Scientist: The target is a fimbrial-type adhesion domain-containing protein from Pseudomonas: MEHTLTVQSQGTTQLVNDIFFAGCESVGAAVNVSMGKQTIDNLKKGSVKEVPFNFDVRCEGLKPDTKVPVKVYFEGNSQADGLLKLSKLGQAGVASGVGISLVNDKGVKLPFDISRSIALDWNREIAEGSIYRFSGSAKYVPTGGEMKPGKGDATMSFVLNYN

The starting minibinder is: QSRLEIVVELLEISKNNLLKVFKYYFGSENYSSEEDFENLTEKQYEGFIEWYQKNIKKYKIKI

The predicted pose of the binder on its target:
């Protein structure tokens, strides 16, 4: 049995640098989305503002122009993709009948399942790799039932998935 | 309380996503169900938790 692993760069081809993937990390501070105040009347009319938010991810690599497929999904107390429940829903002082609608800049409902992870857009090269960007928006939406005023806070996490 | 339920709380991850990450870590359909998770050896279980906490890049978003 021949065990020779032939080098296929035979002659003349320039060396392709070993590509090693050192990983990706979030760039910058924690993401805070300031929703402002919204009235129940505006929610019922559908006259609520979409609040944009973004985050950047730095991925290290050997070539700045190599576009690694970087994906994200989200973890949180969701009712469905693109629909996040308020923090402490059901407790005193928390709004009811309202959730948070989440889409990216292509109108895709943000996934809360790893198998539906979405790609980030390559943004620019830097000295040691590339920056990828998520762009999306959040808005309050009715979720059914009686709407009551209160706090409209929520949390979730984004999770890098580039396998 | 099952082992899976403890880990769902510990890692703040949905059951469905936990099982998918679990399958990814072991690389096999033989490690994909709740029963498979419950039947891990202690060494396998601890190795998975340690790997998850070290390697999964999760970042909070406040709204």
């Amino acid at each position: 049995m021949e065990h020779t692993l032939t080098v296929q760069s035979q002659g003349t081809t320039q060396l392709v640098n070993d590509i090693f993937f050192a990983g990706c990390e979030s760039v910058g501070a924690a993401v805070n989305v300031s929703m402002g105040k919204q009235t129940i009347d505006n929610l019922k009319k559908g006259s609520v503002k979409e609040v944009p938010f973004n985050f950047d991810v730095r991925c290290e690599g050997l070539k700045p122009d190599t576009k690694v497929p970087v994906k994200v999904y989200f973890e949180g107390n969701s009712q469905a993709d693109g629909l996040l429940k308020l923090s402490k829903l059901g407790q005193a002082g928390v709004a009811s009948g309202v959730g948070i609608s989440l889409v990216n800049d292509k109108g895709v409902k943000l996934p809360f399942d790893i198998s539906r992870s979405i790609a980030l857009d390559w943004n620019r090269e830097i000295a040691e790799g590339s920056i990828y960007r998520f762009s999306g928006s959040a808005k309050y939406v009715p979720t059914g039932g009686e709407m009551k005023p209160g706090k409209g806070d929520a949390t979730m996490s984004f999770v890098l998935n580039y396998n | 309380q099952s082992r899976l339920e403890i880990v769902v709380e510990l890692l703040e991850i949905s059951k469905n996503n936990l099982l998918k990450v679990f399958k990814y870590y072991f690389g096999s359909e033989n490690y994909s169900s709740e029963e498979d998770f419950e039947n891990l050896t202690e060494k396998q279980y601890e190795g998975f938790i340690e790997w998850y906490q070290k390697n999964i890049k999760k970042y909070k978003i406040k709204i």

Where do they meet?

Colleague: The binder's C-terminal strand pairs with target strands around V31 to V33 and A154 to L160. Its second helix and the preceding loop lie against target E75 and F112 to S115. Every structure here, and every gain, loss or lack of change, is a computed estimate rather than a measurement.

Scientist: What does I to E at binder position 63 do?

Colleague: I63 ends the strand, nestled against target V33, M35, I100 and A154. Predicted affinity is far lower. No reliable pose emerges, probably because a charge is costly in that hydrophobic pocket.

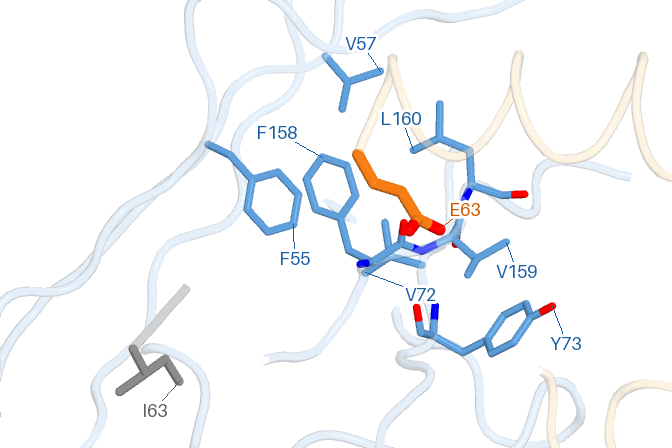
I to E at position 63, overlaid on the parent's pose, with the old side chain gray, the new one orange and target residues including F55, Y73 and F158 blue. Dashes in these pictures mark polar contacts in a single prediction; the text follows the consensus of the predictions, so the two can differ.

Scientist: And I to L at position 13 with I to N at position 63?

Colleague: Loop residue I13 rests on target E75, and I63 fills that pocket. The design scores far below the parent, with no dependable placement. Polar asparagine may suit the pocket poorly, but the two effects aren't separated.

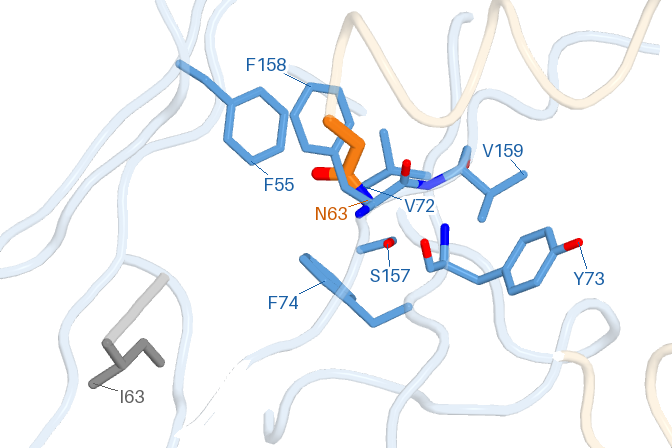
I to N at position 63, overlaid on the parent's pose near target F55, F74 and F158.

Scientist: What about S to N at position 14 with N to V at position 17?

Colleague: The loop backbone at S14 hydrogen-bonds to target E75. N17, in the second helix, bonds to E75 and the target backbone at F112 and I114. This is a much poorer predicted binder, and its pose is uncertain. Valine cannot make side-chain hydrogen bonds, though either substitution could be responsible.

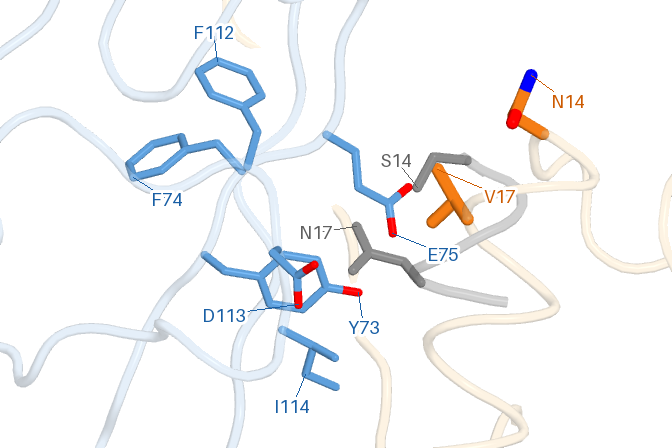
S to N at position 14 and N to V at position 17, near target E75, F112 and I114.

Scientist: E to S at position 12?

Colleague: E12, in the same loop, only grazes target E75. The design scores below the parent and has no trustworthy pose, which so faint a contact doesn't explain.

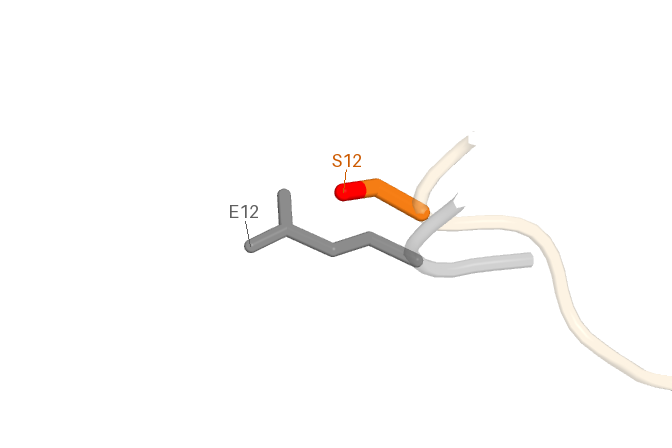
E to S at position 12, with no target residue close enough to draw.

Scientist: How about I to K at position 13 with S to Q at position 14?

Colleague: Both old residues meet target E75, I13 by packing and S14 through its backbone. The pair is predicted to destabilize the complex greatly. The binder cannot be placed reliably, so a positive charge near E75 seems no guarantee of benefit.

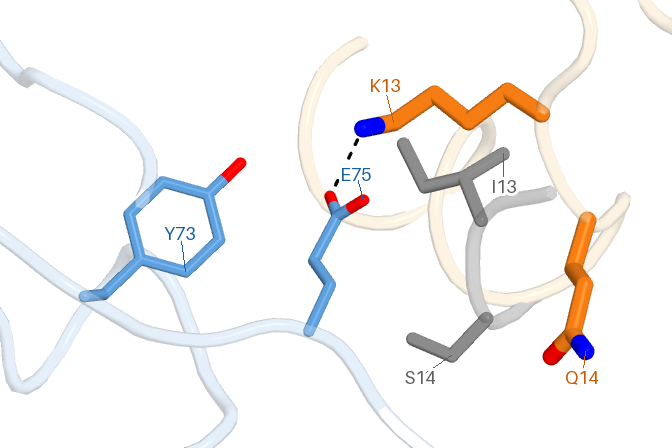
I to K at position 13 and S to Q at position 14, near target Y73 and E75.

Scientist: K to R at position 60?

Colleague: K60, on the strand, brushes target V31, M156 and S157. Predicted affinity is higher, and this design becomes the parent. Arginine adds only a light touch on target A30. Elsewhere, binder K20 gains contacts with target F112 and D113, and binder Y24 with I114, while S14 and N17 lose hydrogen bonds. These mixed shifts leave the cause unclear.

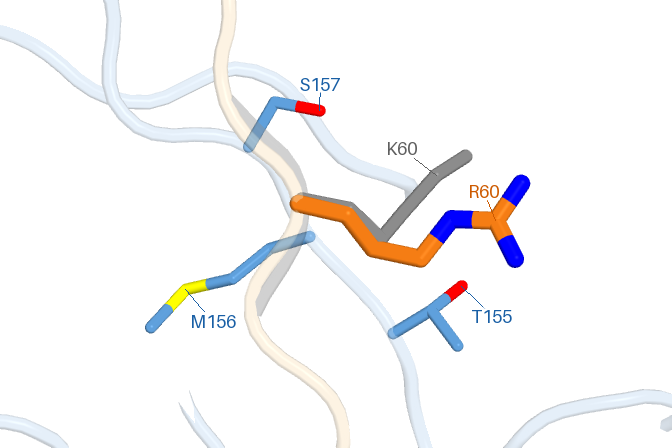
K to R at position 60, beside target T155, M156 and S157.

Scientist: On that parent, Y to I at position 59?

Colleague: This strand tyrosine lies against target E25, S26, F158 and L160, and hydrogen-bonds to the S26 backbone. The design scores far below the parent. Isoleucine keeps the strand pairing but loses that bond and the contacts with E25 and L160, suggesting that the ring's reach and its hydroxyl matter.

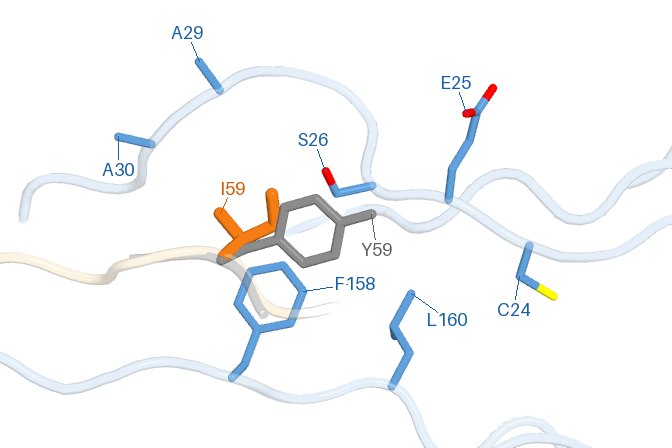
Y to I at position 59, among target E25, S26, F158 and L160.

Scientist: N to E at position 17?

Colleague: In this parent, N17 simply leans on target E75. Predicted affinity is about the same, so the parent stays. Glutamate keeps that contact despite the like charges, while binder I13 and K20 lose some packing. Solvent may soften the repulsion.

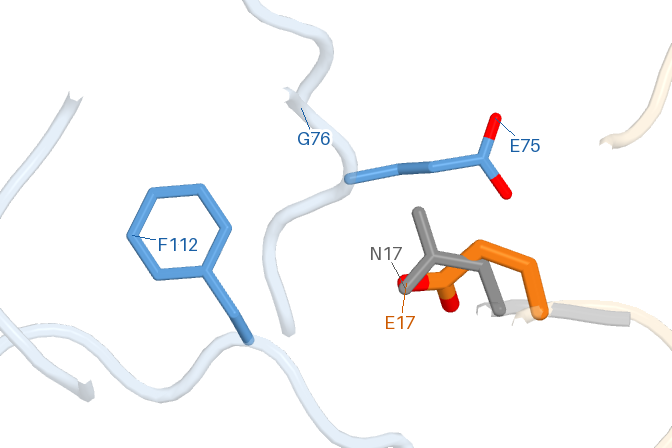
N to E at position 17, near target E75, G76 and F112.

Scientist: What does I to R at position 13 do?

Colleague: I13 sits against target E75. Arginine makes a much poorer predicted binder, even though it forms a salt bridge with E75. Perhaps desolvating and ordering a long, charged side chain costs more than the bridge returns.

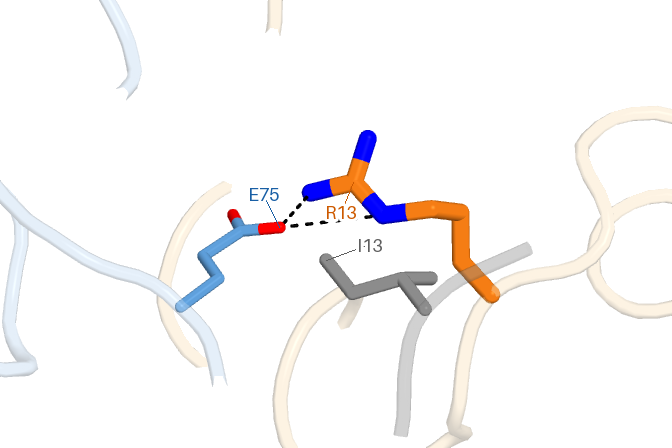
I to R at position 13, beside target E75.

Scientist: And R to T at position 60?

Colleague: R60 skims target A30, V31, M156 and S157. The design scores about level with the parent, so arginine stays. Threonine keeps those light contacts except A30, and a positive charge seems unnecessary here.

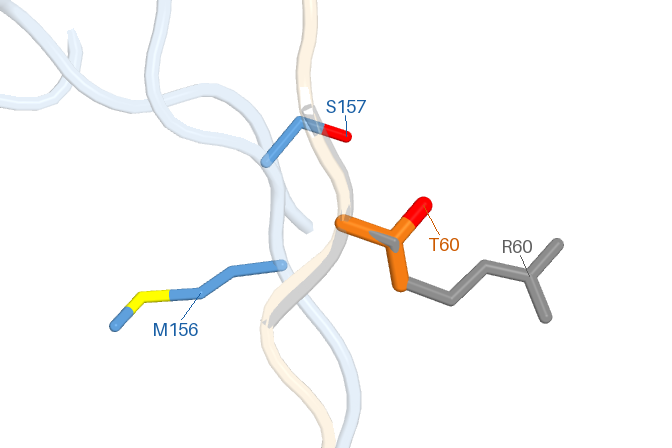
R to T at position 60, beside target M156 and S157.

Scientist: I to T at position 13?

Colleague: The isoleucine offers target E75 only a nonpolar surface. This substitution is predicted to stabilize the complex and is carried forward. Threonine hydrogen-bonds to E75, and a short, neutral donor plausibly suits that carboxylate at less cost than arginine. Binder K58 also gains packing on target S157, but it does so with arginine too.

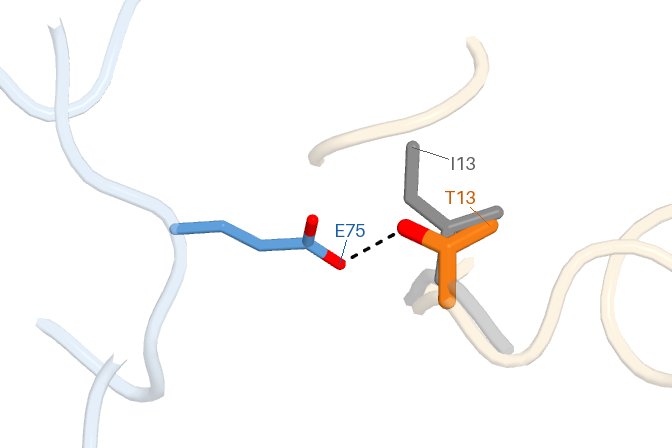
I to T at position 13, beside target E75.

Scientist: Y to R at position 52?

Colleague: Y52, in the fourth helix, hardly reaches target E75. Predicted affinity is lower. Arginine forms a salt bridge with E75 and a hydrogen bond to target Y73, but binder I61 loses contact with target F55. The polar gains may not repay disturbed hydrophobic packing.

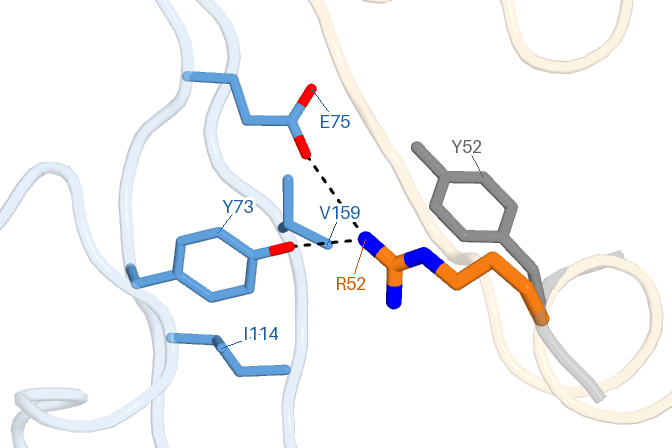
Y to R at position 52, near target Y73, E75, I114 and V159.

Scientist: What about I to Y at position 61?

Colleague: I61 points from the strand into target V31, F55, F74, M156 and F158. The design scores far below the parent. No credible pose is found, probably because tyrosine is too bulky for that pocket.

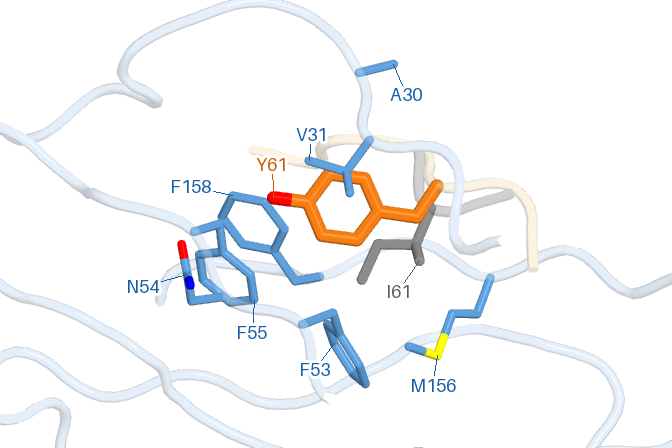
I to Y at position 61, among target V31, F55, M156 and F158.

Scientist: S to T at position 33?

Colleague: Binder S33 is in a loop with no lasting target contact. Predicted affinity is essentially unchanged, and serine stays. Threonine makes no stable contact either, which probably explains it.

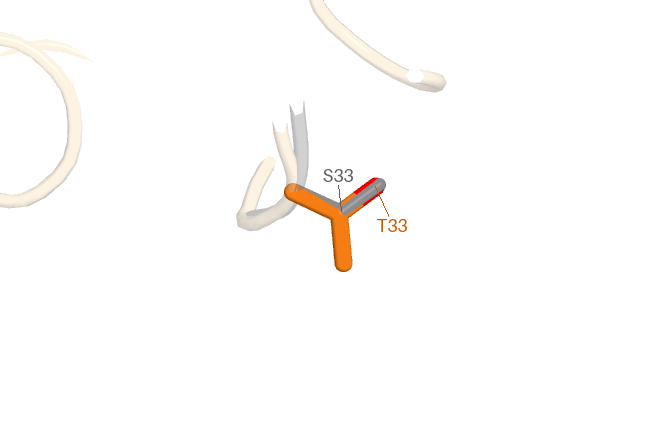
S to T at position 33, with no target residue close enough to draw.

Scientist: I to L at position 61?

Colleague: I61 occupies the hydrophobic pocket around target F74 and F158. Leucine gives a far poorer predicted binder. It touches the same residues, but binder R60 loses its backbone bond to target V31, and I63 its packing on target A154. Isoleucine's beta-branched shape, which favors strands, may keep its neighbors seated.

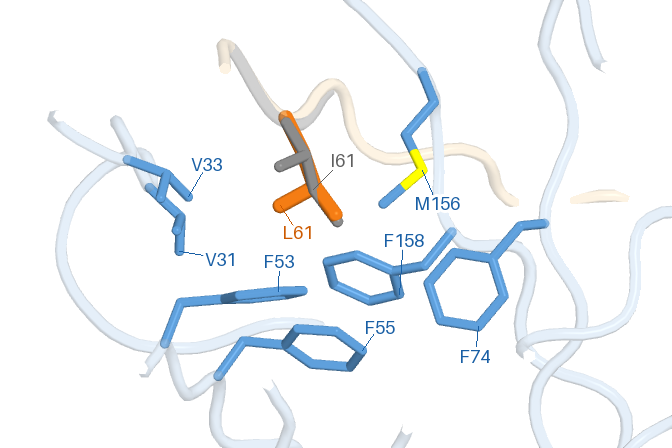
I to L at position 61, among target V31, F55, F74, M156 and F158.

Scientist: And Y to A at position 24 with I to L at position 56?

Colleague: Y24, on the second helix, covers target I114 and S115, while loop residue I56 touches target V159. Together the substitutions are predicted to destabilize the complex severely. Alanine scarcely reaches I114, while leucine contacts both I114 and V159. Losing the ring's broad surface is a plausible cause, though it isn't isolated.

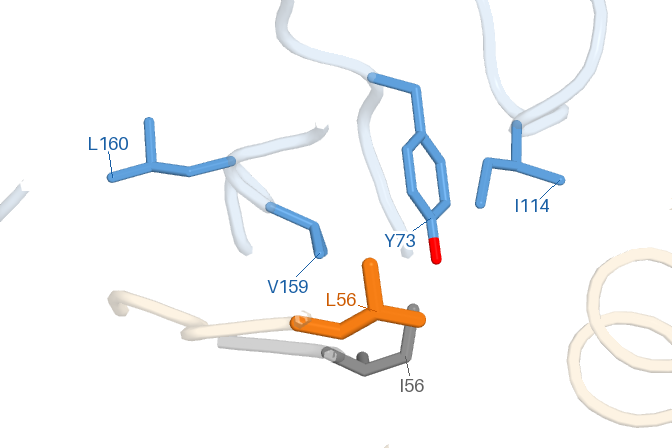
I to L at position 56, near target Y73, I114, V159 and L160.

Scientist: I to E at position 61?

Colleague: I61 is surrounded by nonpolar target side chains, including V31, F74 and M156. Predicted affinity is much lower, with no reliable pose. Burying a carboxylate there is probably too costly.

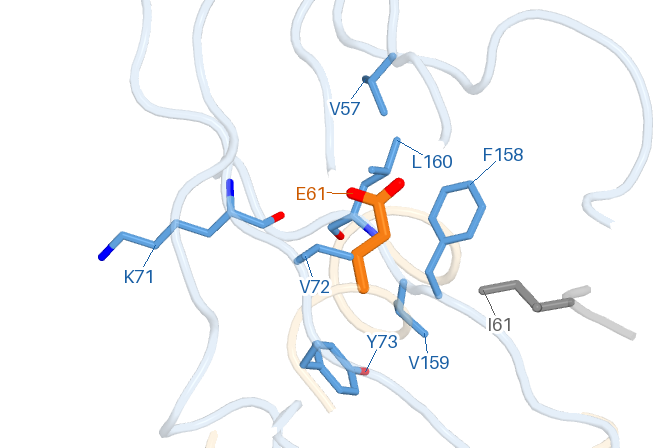
I to E at position 61, overlaid on the parent's pose near target Y73, F158 and L160.

Scientist: What about I to V at position 49 with I to L at position 56?

Colleague: I49, in the fourth helix, has no persistent target contact, and I56 rests on target V159. The design scores above the parent and replaces it. V49 still makes no steady contact, while L56 spans target I114 and V159. That extra packing may help, though a contribution from valine can't be excluded. It also points toward the alanine at position 24 as the trouble in the earlier pair.

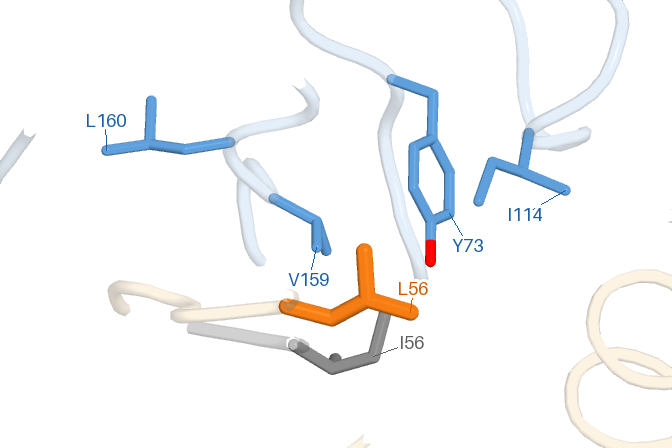
I to L at position 56, beside target Y73, I114, V159 and L160.

Scientist: Which design is best overall?

Colleague: That one, carrying T13, V49, L56 and R60. It is a far better predicted binder than the start, with a confidently modelled interface: QSRLEIVVELLETSKNNLLKVFKYYFGSENYSSEEDFENLTEKQYEGFVEWYQKNLKKYRIKI

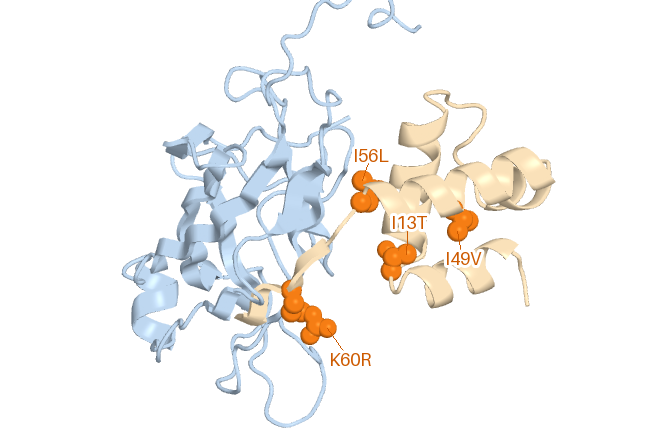
The whole final complex, with the target pale blue, the binder pale orange and side chains that differ from the start as orange spheres.

Scientist: So what does this target want from a binder?

Colleague: The predictions favor a strand that pairs with the target's backbone on both sides, with tyrosine at position 59 and isoleucines at 61 and 63 filling hydrophobic pockets. Position 60 accepts arginine or threonine. Beside the strand, they favor a short, neutral hydrogen-bond donor at 13 facing target E75. Tyrosine at 24 and leucine at 56 also seem useful around target I114, though that evidence comes from paired substitutions.

They argue against negative charge in the pockets, losing the ring at 59, and reshaping position 61, even to leucine. They also disfavor arginine at 13 or 52, despite the salt bridge each makes with target E75.